# Variants of a nanobody against an mRNA interferase

The target, an mRNA interferase: MKRGDVYMVDLEPTHGREQRGHRPVVIVSPDAFNQATQLPVVAPITNGGDFARRIGFAVPLEGTSTSGVIRCDQPRVLDLKARNGRRIETLPPEIMDEVLARLATLFE

The starting binder, a nanobody (numbered sequentially, like the target): QVQLQESGGGLVQAGGSLRLSCAASGRTSGISAMGWYRQAPGKERELVATIGRRGLTVYADSVRGRFTIARDNAKNTVYLQMNSLNPEDTAVYYCNAEEDDYETFETTYYWGQGTQVTVSS

Here is the predicted structure of the unmutated complex.
């Protein structure tokens, strides 16, 4: 699990209802942290989030296999193994630099 | 699961004012932003104004300084005060709500039926 890796993850299914949660996330935590904890911090990738984008907390994906926007306003810890995480791609450094810069502002 | 009901549209002379309202009902706890878009005949739907849960606002350049968006959290209602109207503001105005589901990482948009605003010269 490396910073910048995009994983497709299963999100909680509900009994008796067909609520699907196969959604992409990007790892934003450092490689050493990911190895030590096996619990990376991720940002969700959504097809929505227009308000977050307009206020500067969502980064659009361009030139990647995964489409959507990276939600820097919604970071969280996920157990990718427990959610059947499958790596899709690694994002270019230009995109990751912007993502990390926006995430850093949450802690200022 | 969210229903939006708009009101306040109509016909007004240039230079006049109107106030639009949009009430949200249903499961509103996940709504992260509400606002208005507009669509004139033959044009694409465009943003007018949005307001976030905590009151942060975003306006289109064409309405900045003339329109004010506000929300009443107790009633789950947003208002658009439109001043100094001109004929170019003539459009159908659609209420919009953005819902984030933090557990499924899905964003859902809800739209009202639209309310006509017509500004005569």
């Amino acid at each position: 699990m490396k910073r910048g890796d995009v994983y497709m993850v299963d999100l909680e299914p509900t009994h008796g209802r067909e609520q699907r949660g196969h959604r992409p996330v990007v790892i934003v935590s450092p490689d050493a942290f990911n190895q030590a904890t096996q619990l990376p911090v991720v940002a969700p990738i959504t097809n929505g989030g227009d308000f977050a984008r307009r206020i500067g907390f969502a980064v659009p994906l361009e030139g990647t296999s995964t489409s959507g926007v990276i939600r820097c306003d919604q970071p969280r810890v996920l157990d990718l193994k427990a959610r059947n995480g499958r790596r899709i791609e690694t994002l270019p450094p230009e995109i990751m630099d912007e993502v990390l810069a926006r995430l850093a502002t949450l802690f200022e | 699961q969210v229903q939006l009901q708009e009101s306040g549209g109509g016909l007004v002379q240039a230079g006049g004012s109107l106030r639009l309202s949009c009430a949200a009902s249903g499961r509103t706890s996940g709504i992260s932003a509400m606002g208005w878009y507009r669509q004139a005949p033959g044009k694409e739907r465009e943003l007018v104004a949005t307001i976030g849960r905590r009151g942060l606002t975003v306006y289109a350049d064409s309405v900045r300084g003339r329109f004010t968006i506000a929300r009443d959290n107790a009633k789950n209602t947003v208002y658009l005060q439109m001043n100094s109207l001109n004929p170019e503001d003539t459009a159908v105005y659609y209420c919009n709500a953005e819902e984030d589901d933090y557990e499924t990482f899905e964003t859902t948009y809800y739209w009202g039926q639209g309310t006509q605003v017509t500004v005569s010269s």

All structures and effects on binding described here were predicted by computation, and none was measured.

## 1. D100Y

Following D100Y, the binder was predicted to hold the target far less tightly than the starting design, which remained the reference. In the binder's CDR3 loop, D100 had formed a salt bridge with target R71 and a hydrogen bond to Q74. Tyrosine rested against Q74 but made neither bond, suggesting that an aromatic ring was a poor substitute for a carboxylate beside this arginine.

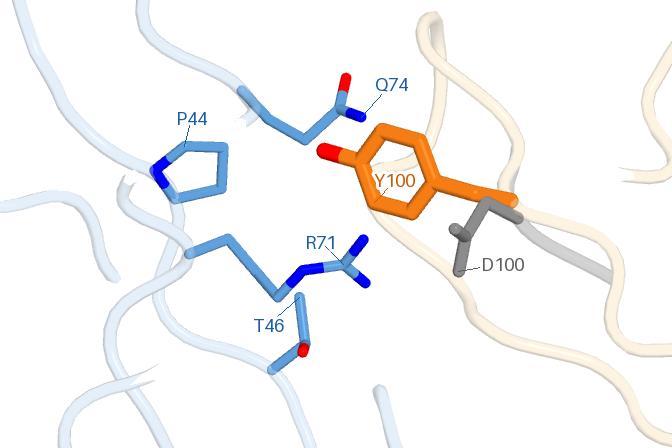
D100Y with target P44, T46, R71 and Q74; in close-ups the old side chain is gray, the new one orange and target residues blue. Throughout, dashed lines are the polar contacts of just the one model drawn; the discussion ignores those that don't recur across predictions.

## 2. Y102E + Y109K

For Y102E + Y109K, the predicted binding verdict was strongly unfavorable. Both tyrosines belonged to CDR3. Y102 had lain against target Q74, with a backbone hydrogen bond to R76, while Y109 had packed on target G48 and D50 and hydrogen-bonded to G49 and D50. The variant could not be placed reliably on the target, so its contacts were unknown and neither edit could be singled out.

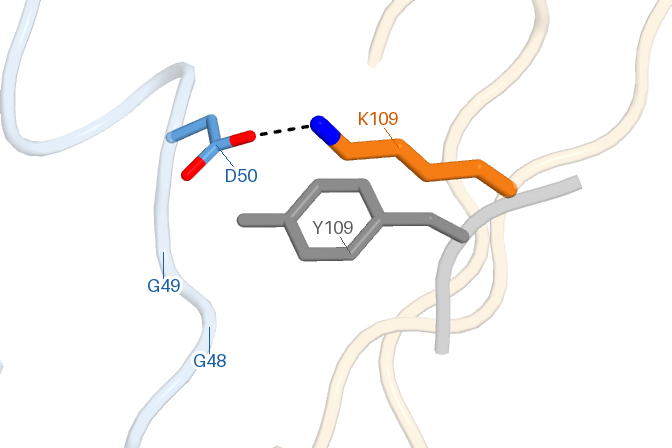
Y109K with target G48, G49 and D50.

## 3. I51M + V58Y + T104V

Our calculations indicated that I51M + V58Y + T104V disfavored complex formation. In CDR2, methionine only grazed target F51, as isoleucine had, and tyrosine took over valine's contact with target R54. In CDR3, V104 settled against target L11. Meanwhile, the binder's Y37 switched its hydrogen bond from target R54 to D50, and its E98 came close to that same aspartate. Repulsion between the two acids may have contributed, but no single edit could be blamed.

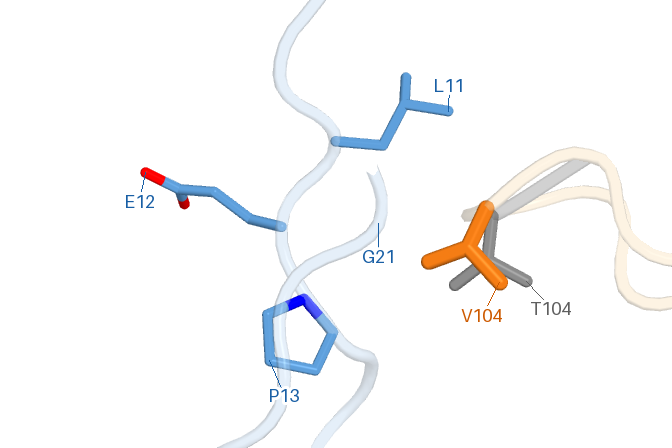
T104V with target L11, E12, P13 and G21.

## 4. L56D + D100G

With L56D + D100G, predicted binding became much weaker. L56 in CDR2 had covered the hydrophobic target residues F51 and I55, and D100 had bonded to R71 and Q74. No dependable arrangement of the complex emerged. Placing a charge against a nonpolar patch and deleting a salt bridge were both plausible causes.

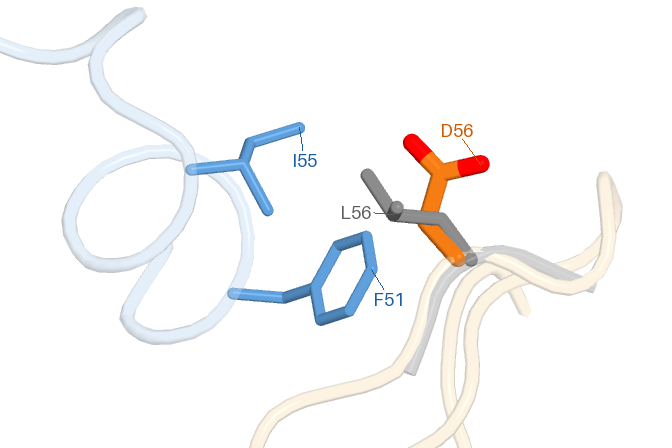
L56D, with the variant laid onto the earlier design's pose, beside target F51 and I55.

## 5. T107V

Looking at T107V, the computed verdict on binding was favorable, and this variant became the reference. T107 in CDR3 had touched target G48 and hydrogen-bonded to R71. Valine, similar in shape but with a methyl in place of the hydroxyl, gave up the bond and packed against both T46 and G48. The binder's E98 also lost a hydrogen bond to the backbone of target G49. Nonpolar fit apparently mattered more here than these polar contacts.

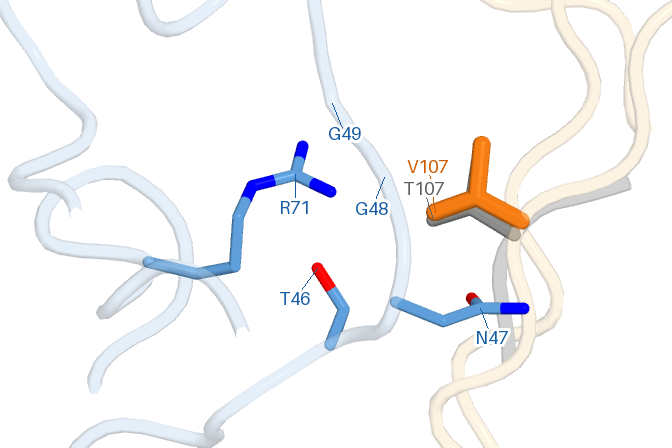
T107V with target T46, N47, G48, G49 and R71.

## 6. Y102I

The calculations indicated that Y102I was roughly neutral toward complex formation, and the reference was kept. Isoleucine lost the tyrosine's packing on target Q74 but preserved the backbone hydrogen bond to R76, while the binder's T104 picked up a contact with target P13. The aromatic ring thus seemed dispensable, as could be expected if the main chain made the useful contact.

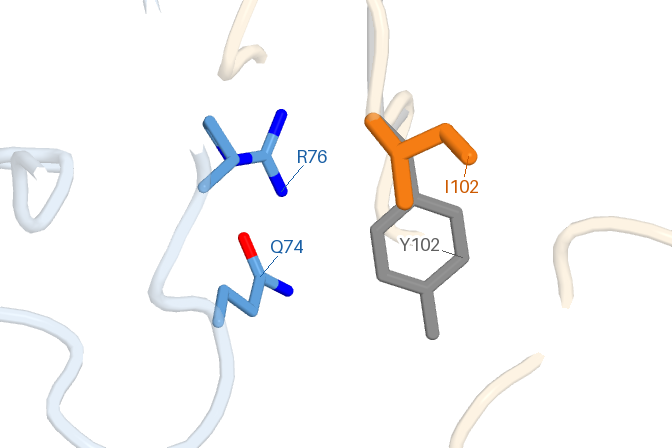
Y102I with target Q74 and R76.

## 7. L56I

After L56I, the binder was expected to hold the target about as tightly as the reference, which stayed in place. Leucine had leaned on target I55, whereas its isomer leaned on F51. One hydrophobic contact had replaced another on the same target helix, evidently an even trade.

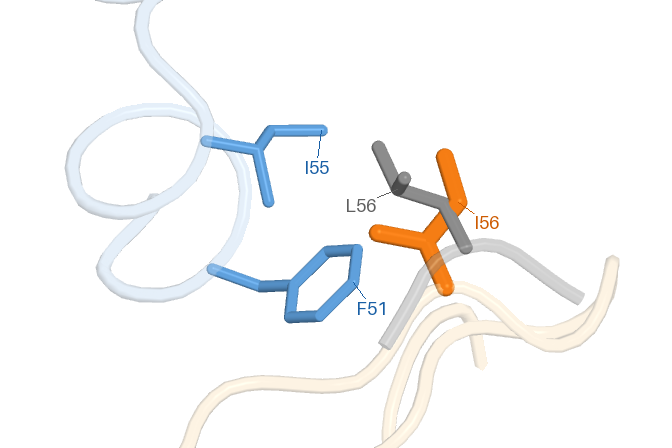
L56I with target F51 and I55.

## 8. T50V

For T50V, the predicted binding verdict was neutral, and the edit was not retained at this stage. Threonine and valine both packed against target F51 from this CDR2 position, so the hydroxyl appeared unnecessary. Elsewhere, the binder's R27 gained a hydrogen bond to the backbone of target H15, and its D101 a salt bridge with target R17, without evident benefit.

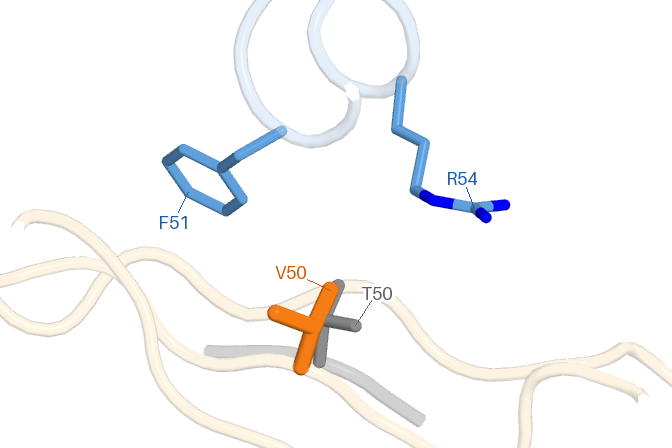
T50V with target F51 and R54.

## 9. F105K + Y109F

Our calculations indicated that F105K + Y109F strongly disfavored complex formation. The binder's F105 had nestled among target L11, R23, V25, P44 and R76, and Y109 had hydrogen-bonded to target G49 and D50. The model offered no trustworthy placement for the variant. Lysine would bring a positive charge into a partly hydrophobic pocket flanked by arginines, and phenylalanine lacked the tyrosine hydroxyl, so either edit could have been responsible.

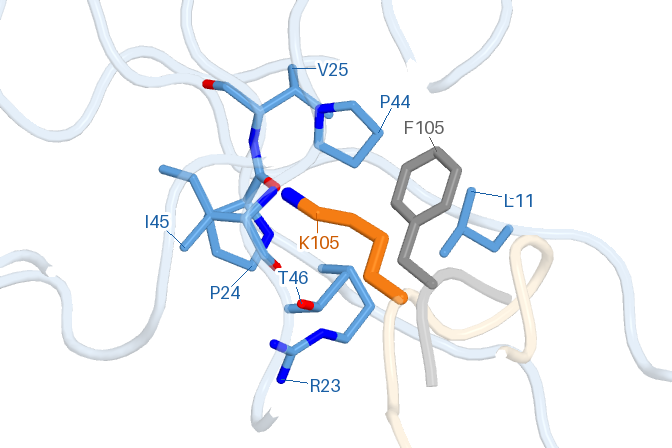
F105K, with the variant laid onto the earlier design's pose, among target L11, R23, V25 and P44.

## 10. L56I + Y102I + T104M

Following L56I + Y102I + T104M, the binder was predicted to bind more tightly, and all three edits passed into the new reference. I56 moved from target I55 to F51, and I102 maintained the contacts with Q74 and R76. M104 packed on target L11, where threonine had touched T14. The binder's V107 lost contact with target T46, and its D100 lay near the like-charged target D73.

Since the first two edits had each been neutral alone, methionine was the likeliest contributor, although it was never tested separately. Reaching L11 was no guarantee, as V104 had also done so in variant 3.

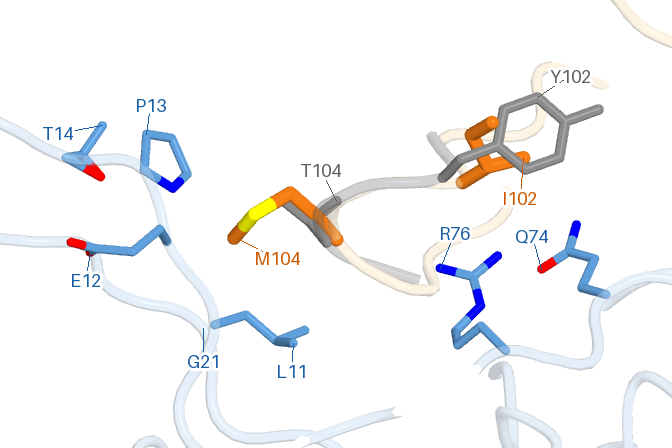
T104M and Y102I with target L11, T14, Q74 and R76.

## 11. D100L + M104H + V107S

Looking at D100L + M104H + V107S, the computed binding verdict was heavily unfavorable. These CDR3 edits removed the charge that paired with target R71 and put more polar side chains where methionine and valine had met target L11 and G48. The complex was too uncertain for new contacts to be read. The earlier D100Y result suggested that losing the aspartate might have been enough by itself.

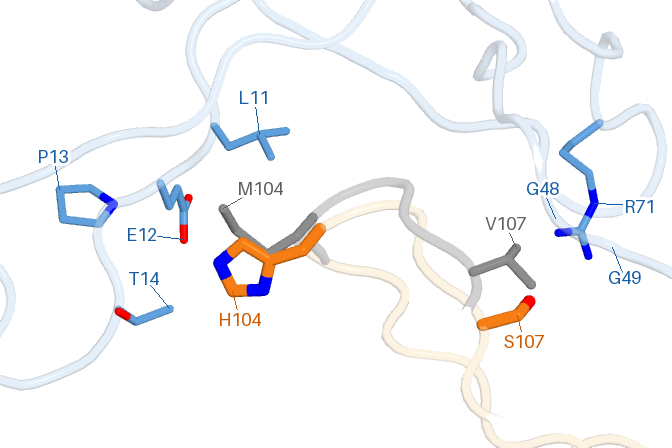
M104H and V107S with target L11, T14, G48 and R71.

## 12. V58A + Y109F

In the calculations, V58A + Y109F greatly disfavored complex formation. A58 still touched target R54. F109 stayed on target G48 but lost the packing on D50 and the hydrogen bonds to G49 and D50. As in variant 3, which also altered position 58, the binder's Y37 turned from target R54 to D50, and its E98 approached that aspartate. The missing hydroxyl offered a natural explanation, though the smaller residue at 58 may have shared the blame.

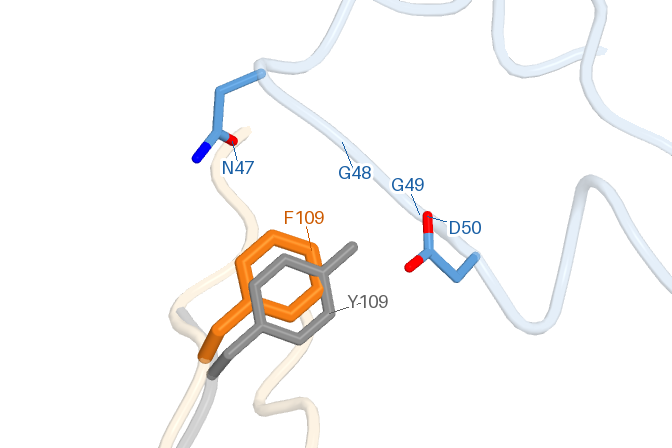
Y109F with target N47, G48, G49 and D50.

## 13. E106V

With E106V, predicted binding was about as tight as that of the reference, and the edit was set aside. Glutamate and valine alike only brushed target T46, while the binder's E103 gained a contact with target T14. This CDR3 side chain seemed to contribute little in that design, despite lying next to the closely packed F105.

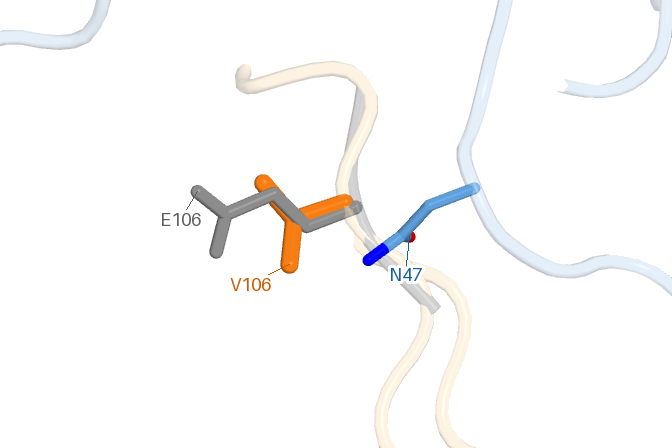
E106V with target N47.

## 14. A33Y + E98S

For A33Y + E98S, the predicted verdict on binding was very unfavorable. A33 in CDR1 had sat against target F51, while E98 in CDR3 had packed on target G49 and hydrogen-bonded to the F51 backbone. No well-defined complex was obtained. Tyrosine may have been too large for the alanine's space, or serine too short to reach the backbone.

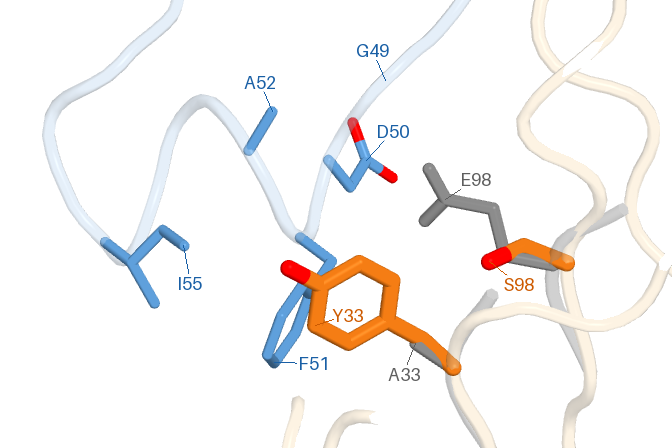
A33Y and E98S, with the variant laid onto the earlier design's pose, near target G49, D50 and F51.

## 15. T50E + G52L

Our calculations indicated that T50E + G52L strongly disfavored complex formation. Both CDR2 edits made new contacts: E50 traded packing on target F51 for a salt bridge with target R54, and L52 pressed on F51, which glycine had scarcely reached. However, the binder's A33 and I56 came away from F51, its Y109 left target G48, and its E98 neared target D50. The larger side chains appeared to have disturbed more than they added.

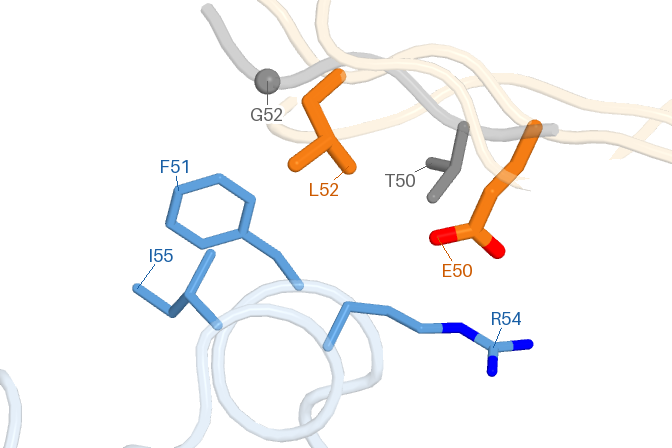
T50E and G52L with target F51, R54 and I55.

## 16. F105L

Following F105L, the binder was predicted to bind far less tightly. Leucine kept the contacts with target L11, R23 and P44, including a backbone hydrogen bond to R23, but no longer reached V25 or R76. New contacts from the binder's M104 and E106 to target R17, the latter a salt bridge, did not compensate. Hydrophobicity alone was apparently insufficient, and the pocket seemed to need the breadth of the aromatic ring.

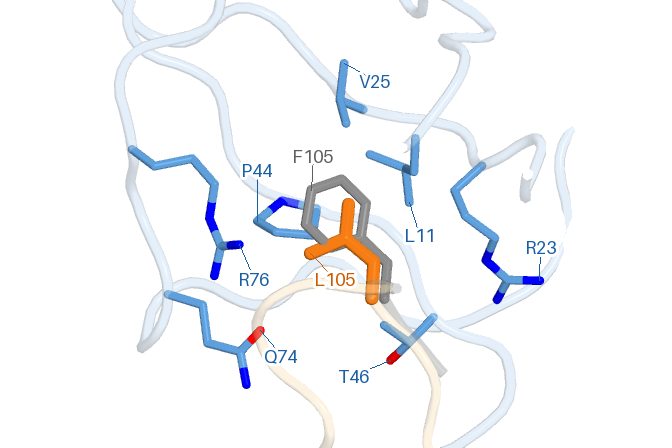
F105L with target L11, R23, V25, P44 and R76.

## 17. T50V + R54G

Looking at T50V + R54G, the computed binding verdict was favorable, and both CDR2 edits joined the reference. V50 packed on target F51, as threonine had. The binder's position 54 made no persistent contact with the target as either arginine or glycine, so the contacts did not explain the gain. T50V had been neutral in an earlier background, which hinted at an indirect effect of the glycine, perhaps on loop shape, or at the two edits acting together.

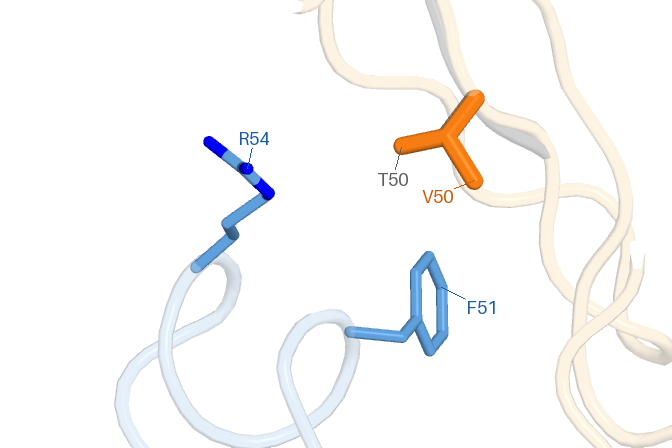
T50V with target F51 and R54.

## 18. A33F + D100I

The calculations indicated that A33F + D100I sharply disfavored complex formation. Phenylalanine put a large ring where alanine had met target F51, and isoleucine could reproduce neither of the aspartate's bonds to R71 and Q74. The variant's position on the target remained unresolved. Each edit resembled one in an earlier setback, but their effects could not be separated.

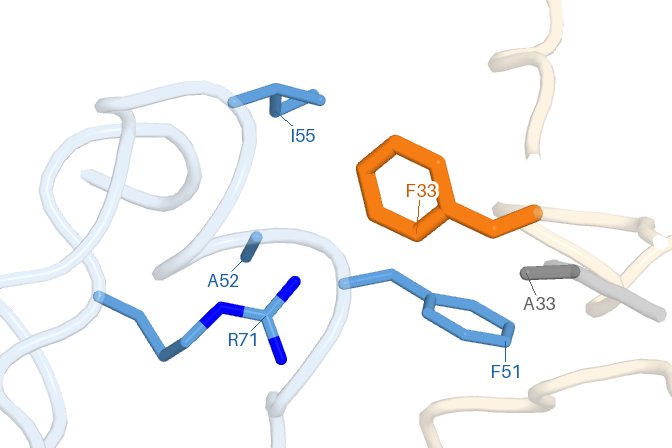
A33F with target F51, A52, I55 and R71.

## 19. D100Q

After D100Q, the binder was expected to bind less tightly than the reference, though the loss was smaller than with D100Y earlier. Glutamine hydrogen-bonded to target R71 and Q74 and removed the like-charge pairing with D73, but it could not form the salt bridge. The binder's I102 and E106 also lost packing on target Q74 and R23, respectively, while E98 and F105 gained hydrogen bonds involving the backbone. Neutral hydrogen bonding seemed only a partial replacement for the negative charge.

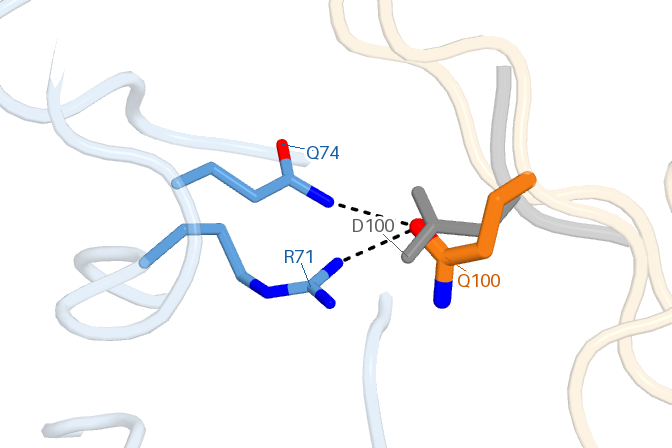
D100Q with target R71 and Q74.

## The resulting design

The best design overall was variant 17, which carried T50V + R54G + L56I + Y102I + T104M + V107 in place of T107. It was predicted to bind far better than the starting nanobody, with a well-defined interface.

Its sequence: QVQLQESGGGLVQAGGSLRLSCAASGRTSGISAMGWYRQAPGKERELVAVIGRGGITVYADSVRGRFTIARDNAKNTVYLQMNSLNPEDTAVYYCNAEEDDIEMFEVTYYWGQGTQVTVSS

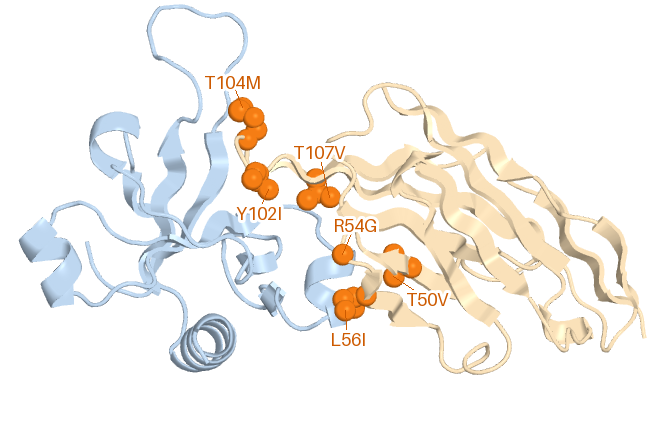
The whole final complex, with the target pale blue, the binder pale orange and the side chains that differ from the start as orange spheres.

## What the predictions favored for this target

The clearest preferences lay in the binder's CDR3. The predictions favored aspartate at 100, facing target R71 and Q74, and phenylalanine at 105, filling the pocket formed by target L11, R23, V25, P44, R76 and L78. Even the mild edits D100Q and F105L were unfavorable. Tyrosine at 109, bonded to target G49 and D50, also appeared worth keeping, although it was only ever changed alongside other residues. Valine was preferred to threonine at 107, against target G48, and methionine at 104, against L11, belonged to a favorable combination. Positions 102 and 106 each tolerated an aliphatic replacement.

Around target F51, the predictions favored compact nonpolar side chains, with the binder's A33, V50 and I56 against the ring and its E98 reaching the backbone. The binder's Y37, L47 and V58 met target R54 nearby.

The changes to avoid were loss of the charge at 100, loss of the ring at 105 and, on the weaker evidence of combined edits, added bulk or charge around target F51. A new salt bridge was no assurance of better predicted binding, especially when it came at the expense of existing packing.